# An antibody Fv against the β-sheet face of a mouse Ly6 domain

A phenylalanine, lying on a β-strand amid leucine, valine and methionine side chains, marked the site studied here. The target was the UPAR/Ly6 domain of mouse phospholipase A2 inhibitor and Ly6/PLAUR domain-containing protein.

Target sequence: LTCEVCKGSGHTCSGKMKTCEDGKDACVVLVSESSTKGRKSVNTFKACMKYKDCYSGFVSTTMTPSDYMVSNAHCCQSDGCNSGSVPPPLN

Starting Fv: VH: QVQLVQSGAEVKKPGASVKVSCKASGYTFTIYTFHWVRQAPGQGLEWMGRISVYLGIIKYAPRLQDRVTMTRDTSTSTVYMELSSLRSEDTAVYYCARDLGWLMTGGFGMDYWGQGTTVTVSS VL: DVVMTQSPLSLPVTLGQPASISCKSSQSKDSEKLQDLINWFQQRPGQSPRRLIYKGDNRASGVPDRFSGSGSGTDFTLKISRVEAEDVGVYYCMQEDEDSGTFGQGTRLEIK

Computed backbone of the complex, before any changes:
């Protein structure tokens, strides 16, 4: 299995396609928005991972209305499936 | 309630290995990052590394990277730190600490700490 | 490698007086980005550390408002407006980035 591997600012990132290590049979794209005193940042992460540990969906961790981290993750199992378009922004 | 409960004290001889566990309860385990921090007697805090549970991404402190291994077990909500080739200067209290976030950066610091595990390395 | 240098390393203070602890990062970066990487911790005698300040100037839940964090560039400060007996302990700054984390050496605060 090959996956795109990267991290970057914004709703997408681009990186090299890498052959996953043994036991890593899924690709993931994770988009995370964080806020500190209303100052927001968005980061995208793409990697290989084990399918059994890969959760697709929305996750929210809120400390206050102005201090939070929210994430959306998508898992897939075909070569390069996490490349190209990323999931919509959280909300 | 968030709780981080660490395994008990260990006494080891030089050259051995030690594996300390940190069991998390009271929240969803997979959305956090866990740090390992140690403190030698009378000394300051030393960061050993971190593991992002969801992605399985690990970063080790450069001075320890050849001897430290961090793992997680999602079925038991437990993170582990193993230190090999122990020396007397590895005598310390070893802490695990939770960090809010799926990514290695952008967390809100170490908001909950375990009780500490004393590891003594003596001949 | 980032080095975090604290001063003073020992800080005797009279009860009710202010205290100020400095932390300098060896890393030169955009001041707003670097402040977002700075945390402050308190360790009372015999206890695990606890978080006081996260992301430079955000007070953690349950931390009295006499504690404040500030800074710009590579220079960061923890202030206690009026020291109380319960504030005795060691204070650490920490910088965390995508590759590593680094604590300062610690500042031991004691009552004169």

Every structure and outcome below was computed, and none was confirmed by experiment. Binder residues carry the prefix H: (heavy) or L: (light) and are numbered sequentially along each chain; target residues have no prefix. Each round mutated the template, the best design up to that point.

## CDR-H3 and the sheet face

Round 1 paired H:L100Y with L:N58E. The leucine had rested on T61 and M63, and the asparagine on K37. Predicted engagement was preserved, and the template stayed. The tyrosine kept the leucine's partners, suggesting room for a ring, while the glutamate lay near the like-charged D67.

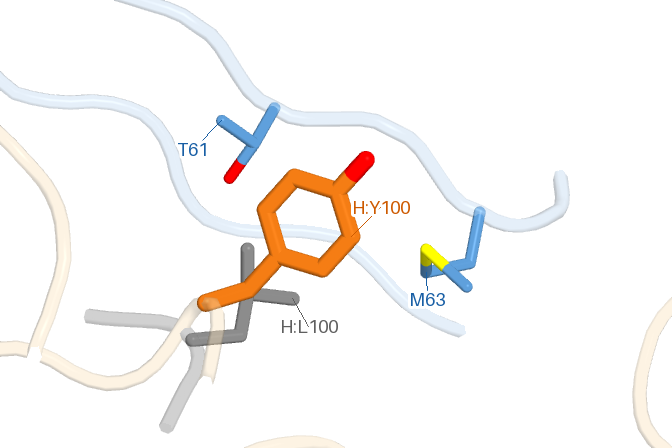
H:L100Y beside T61 and M63, with the old side chain gray, the new one orange and target residues blue. In every panel, a dashed line is a polar contact in that particular model; the description keeps to bonds found in a majority of the models.

Round 2 applied H:M104G to a methionine that only grazed K7. Modelled contact strengthened slightly, and this became the template. Glycine made no lasting contact, so any benefit perhaps came from shedding bulk or freeing the loop backbone.

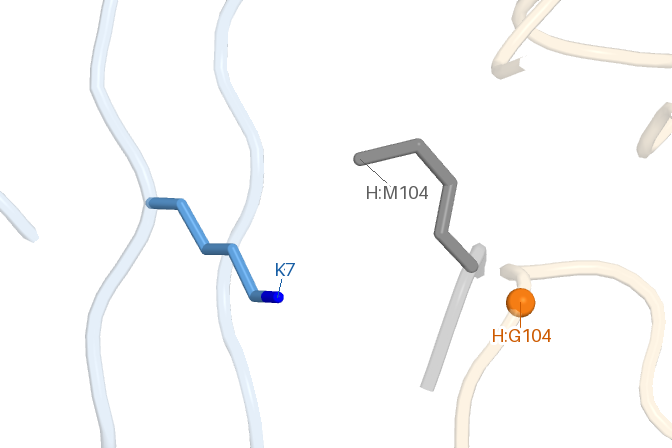
H:M104G near K7.

Round 3 combined H:L103Y, L:D36V and L:Y54M. H:L103 had touched L30 and L:Y54 had touched M63, while L:D36 lay against T36 and formed salt bridges with K37 and R39. With these present, the predicted hold loosened. H:Y103 moved to K7, N43 and F45, L:M54 stayed on M63, and L:V36 kept only T36. Lost charge pairing was a plausible cause, though not an isolated one.

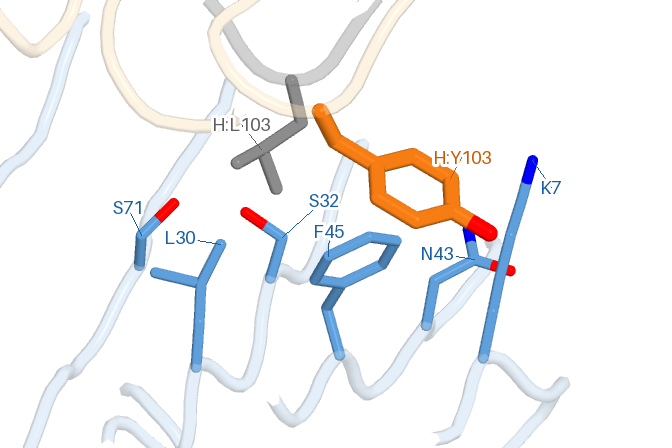
H:L103Y among K7, L30, N43 and F45.

Round 4 introduced H:G56D, at a glycine without a stable partner, and H:W102L, at a tryptophan spanning L30, M69 and S71. Computed engagement was about the same, and neither was kept. The aspartate found no partner and the leucine retained only M69, although a new hydrogen bond between the H:L103 backbone and K7 may have compensated.

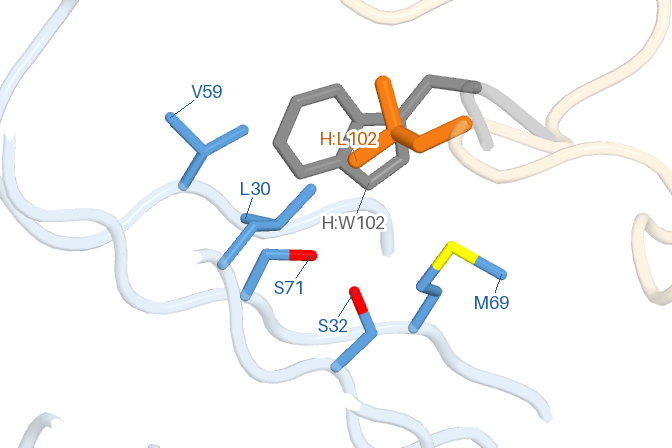
H:W102L with L30, M69 and S71.

## The heavy-chain loops around L30 and V59

Round 5 tested H:I31H, where isoleucine had leaned on V59. Predicted binding persisted essentially unchanged, as did the template. Histidine reached Y55 as well as V59, but H:Y54 lost its packing against Y55, so one contact may simply have replaced another.

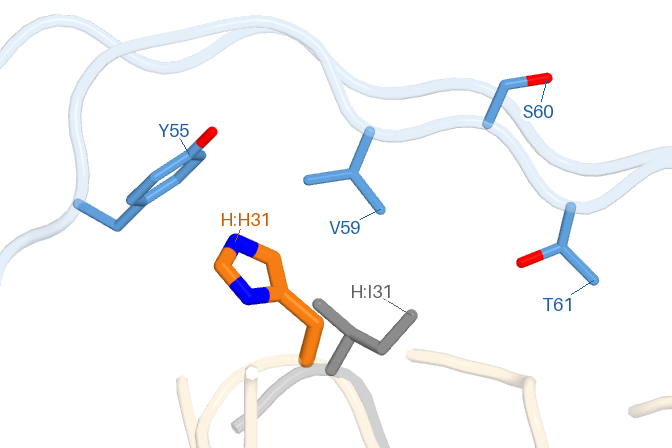
H:I31H beside Y55 and V59.

Round 6 took H:L103Y alone, replacing the leucine on L30. The modelled hold was maintained, and the template stood. Tyrosine lay against K7, S32 and N43, hydrogen-bonding to the last. Its tolerance here suggested that the loss in round 3 involved the light-chain mutations.

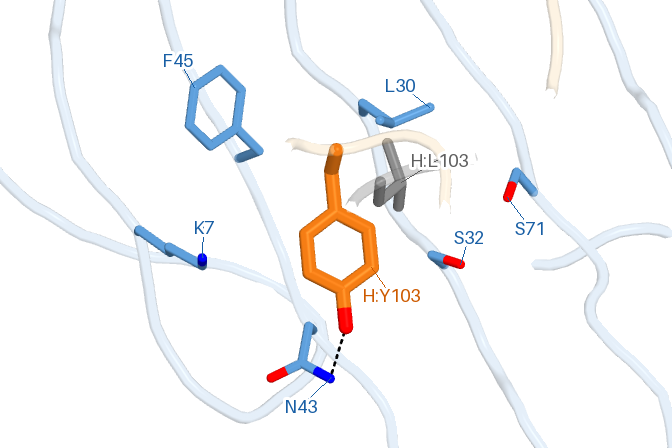
H:L103Y among K7, L30, S32 and N43.

Round 7 joined H:G56D, at the unengaged glycine, to H:T105N, where threonine had brushed M69. Expected engagement was preserved, and neither was adopted. Asparagine hydrogen-bonded to K7, but the salt bridge from L:D36 to K37 disappeared, possibly cancelling the gain.

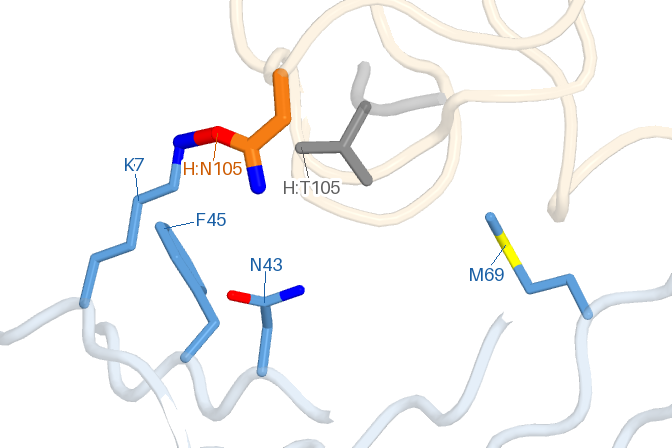
H:T105N with K7 and M69.

Round 8 applied H:I31Q, H:L103F and L:E98Q, at residues that had respectively touched V59, touched L30 and formed a salt bridge with K7. Predicted binding weakened. The Fv could not be placed reliably, so no contacts explained the result; neutralising the partner of K7 was one possibility.

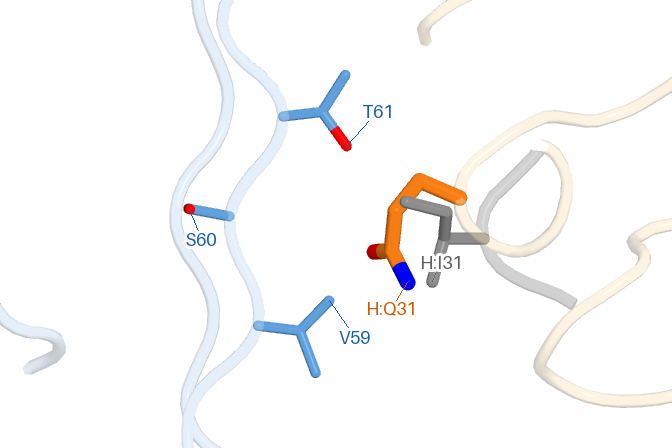
H:I31Q near V59, S60 and T61.

Round 9 made H:I57V and H:F108I. The isoleucine had met F45, and the phenylalanine had covered M63, D67 and Y68. With both mutations present, the computed hold loosened. No dependable arrangement emerged, but both side chains were smaller and may have left hydrophobic surface uncovered.

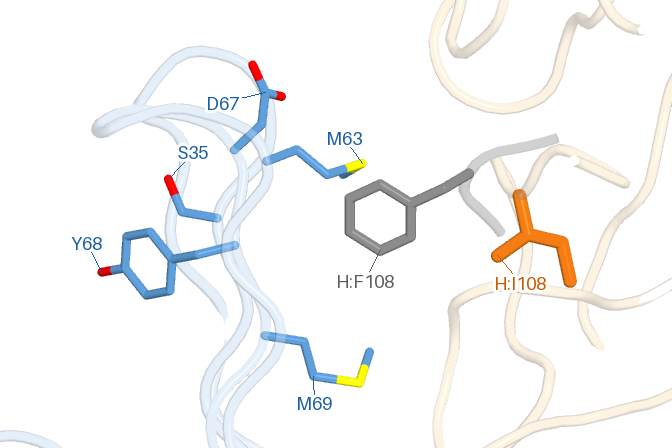
H:F108I with M63, D67 and Y68.

Round 10 paired H:W102L, at the ring over L30, M69 and S71, with L:Q35L, at a glutamine skimming K37. Predicted engagement was slightly impaired. H:L102 kept only L30 while L:L35 still skimmed K37, making the missing ring the likelier cause.

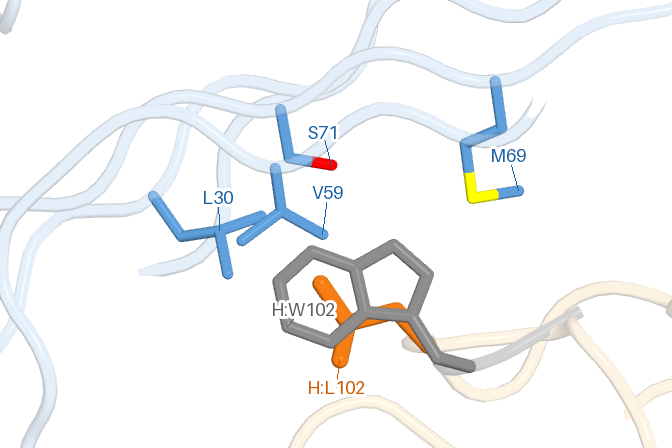
H:W102L among L30, V59, M69 and S71.

Round 11 applied H:W102L alone to the same tryptophan. Modelled contact weakened. Leucine left L30, M69 and S71 for V59, S60 and T61, and H:I31 lost V59. The broad indole probably spanned strands that leucine could cover only in part, at a cost that varied with the accompanying mutations.

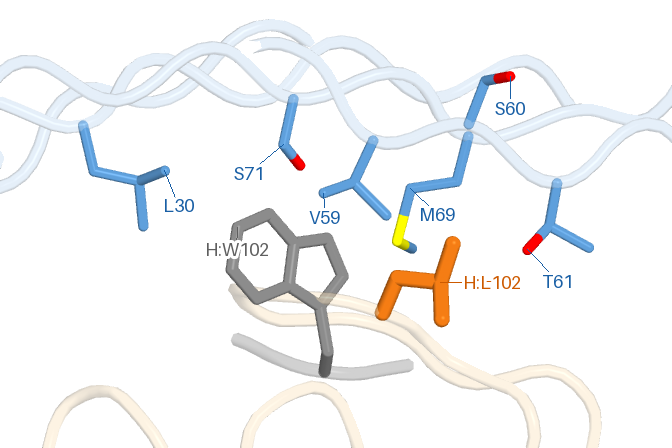
H:W102L with L30, V59, S60, T61, M69 and S71.

Round 12 combined H:I31H and H:L103G, at the residues on V59 and L30 respectively. The predicted hold was unchanged, and so was the template. Histidine kept V59, glycine had no regular partner, and H:Y54 picked up V28 and A73. A side chain at H:103 thus seemed dispensable in this setting.

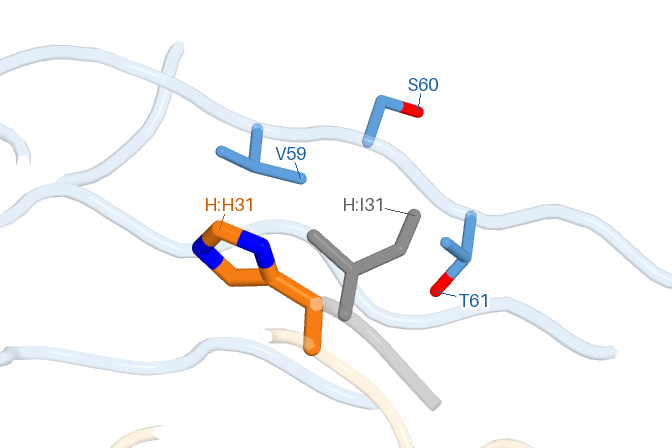
H:I31H near V59, S60 and T61.

## The edges at K37 and Y55

Round 13 introduced L:Q35L and L:N58S. Both original residues had grazed K37, and the asparagine also D67. Predicted engagement was enhanced, and the pair entered the template. The new side chains made the same faint contacts, which left the gain unexplained and attributable to neither alone.

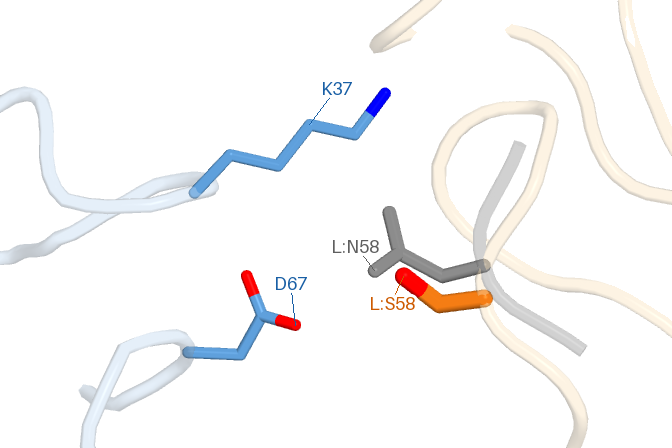
L:N58S beside K37 and D67.

Round 14 applied H:I31H, H:G56D and H:G106P. The isoleucine had rested on V59, and neither glycine had engaged the target consistently. Computed binding strengthened, and all three were carried forward. Histidine added Y55, H:L103 reached F45, and framework H:T74 gained packing on D53 and a hydrogen bond to K52. Aspartate and proline stayed unengaged. Proline may have steadied CDR-H3 by restricting its backbone, but it was not tested alone.

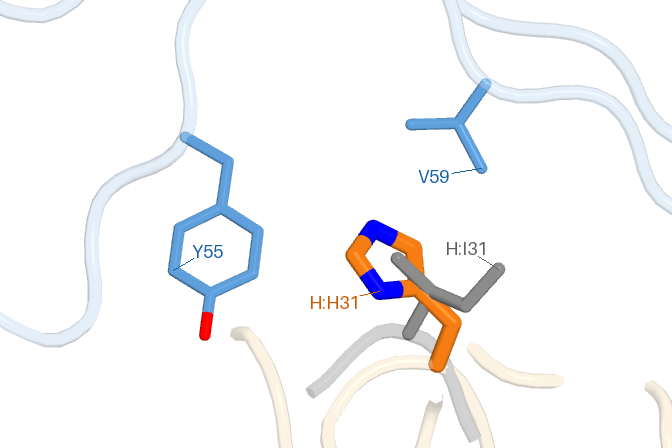
H:I31H with Y55 and V59.

Round 15 tested L:D36Q, at the aspartate that lay on T36 and paired with K37 and R39. With it present, the predicted hold loosened slightly. Glutamine kept none of these contacts, though L:D57 and L:S58 gained hydrogen bonds to K37. As in round 3, this basic edge appeared to prefer a carboxylate.

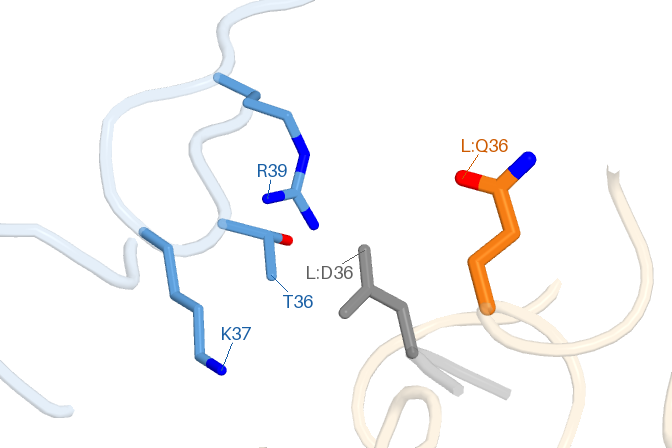
L:D36Q beside T36, K37 and R39.

Round 16 made H:Y54F. The tyrosine had lain against L30, M49 and Y55 and hydrogen-bonded to the Y55 backbone. Expected engagement was preserved, and the template kept tyrosine. Phenylalanine retained the packing without the hydrogen bond, implying that the ring mattered more than the hydroxyl.

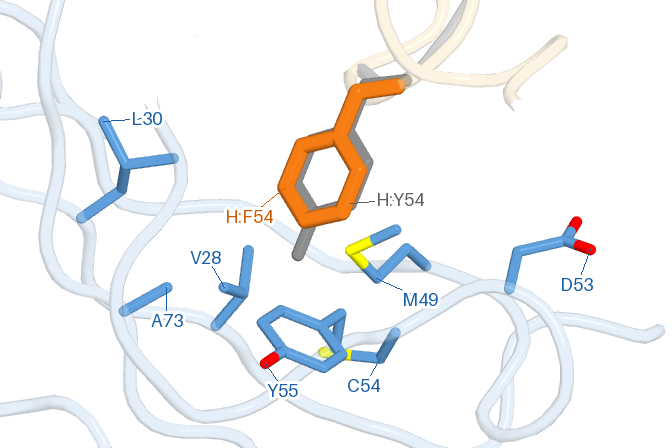
H:Y54F among L30, M49 and Y55.

## The V59–M63 strand and its surroundings

Round 17 paired H:L100M with H:W102L. The leucine had touched T61 and M63, and the tryptophan L30, V59 and S71. Modelled binding persisted about unchanged, and neither was adopted. Methionine kept M63, while H:L102 met V59, S60, T61 and M69. H:L55 gained L30, but it had also done so in round 11, so the contacts did not clearly explain this tolerance.

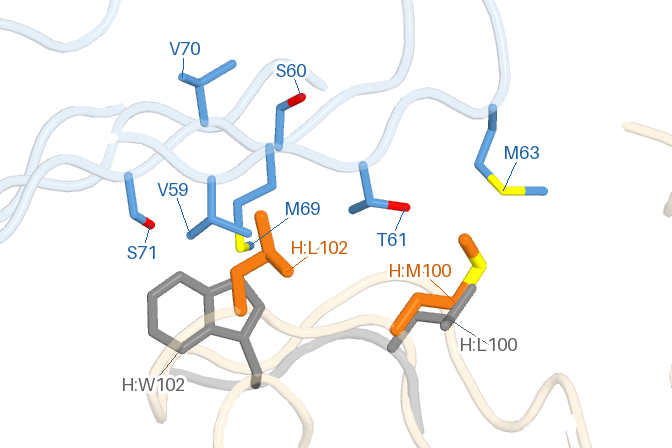
H:W102L and H:L100M with V59, T61, M63 and M69.

Round 18 combined H:L100M, H:L103I and L:S31D. H:L100 had covered T61 and M63, H:L103 had covered L30, F45 and M69, and the serine had no stable partner. The predicted hold was maintained, and the template stood. Methionine added T62 and Y68, isoleucine exchanged L30 for S32, and aspartate remained free. These hydrophobic side chains seemed largely interchangeable.

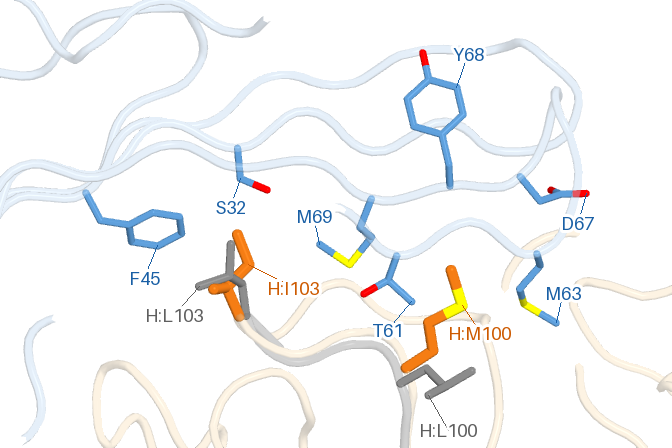
H:L100M and H:L103I with S32, F45, T61, M63, Y68 and M69.

Round 19 introduced H:H31D, L:L35Y and L:E98Y. The histidine had touched Y55 and V59, the leucine had brushed K37, and the glutamate had paired with K7. Predicted engagement was severely impaired. No trustworthy placement was obtained; a charge beside V59 and the loss of the K7 salt bridge were both plausible causes.

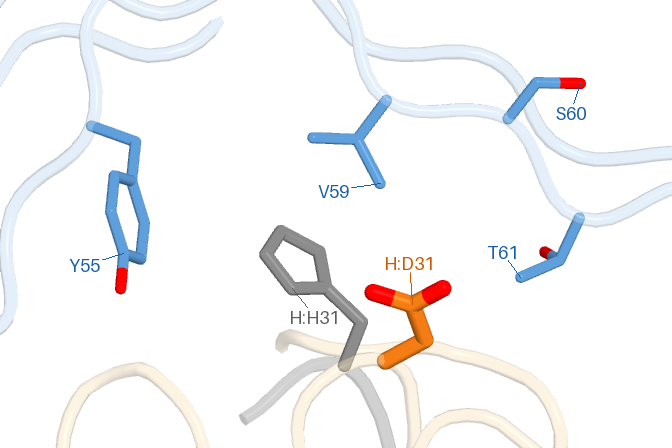
H:H31D near Y55 and V59.

## The interface as a whole

The best design was the template from round 14, carrying H:I31H, H:G56D, H:M104G, H:G106P, L:Q35L and L:N58S. It was predicted to bind far better than the starting Fv, with moderate confidence in the modelled interface.

Final Fv: VH: QVQLVQSGAEVKKPGASVKVSCKASGYTFTHYTFHWVRQAPGQGLEWMGRISVYLDIIKYAPRLQDRVTMTRDTSTSTVYMELSSLRSEDTAVYYCARDLGWLGTPGFGMDYWGQGTTVTVSS VL: DVVMTQSPLSLPVTLGQPASISCKSSQSKDSEKLLDLINWFQQRPGQSPRRLIYKGDSRASGVPDRFSGSGSGTDFTLKISRVEAEDVGVYYCMQEDEDSGTFGQGTRLEIK

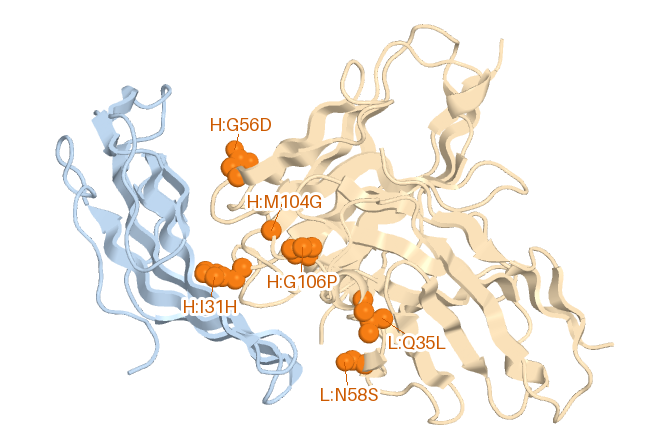
The final complex, with the target pale blue, the binder pale orange and side chains that differ from the start as orange spheres.

The predictions favored a hydrophobic heavy-chain surface across the sheet: H:Y54 on L30, M49 and Y55, H:L55 on F45, H:W102 on L30, V59 and S71, and H:L100 and H:F108 on M63. Tryptophan was the safer choice at H:102, either tyrosine or phenylalanine served at H:54, and H:100 and H:103 accepted varied side chains. At the margins, the favored design matched charges, with L:D36 facing K37 and R39, L:D57 facing K37, L:E98 facing K7 and H:R72 facing D53.

Predicted gains came mostly from positions with little direct contact: glycine at H:104, leucine at L:35 together with serine at L:58, and proline at H:106 together with H:H31 and H:D56. The predictions argued against removing the charge at L:36 or the ring at H:102. Less certainly, since these mutations came only in combinations, they also disfavored replacing L:E98, placing glutamine or aspartate at H:31, and shrinking H:I57 and H:F108 together.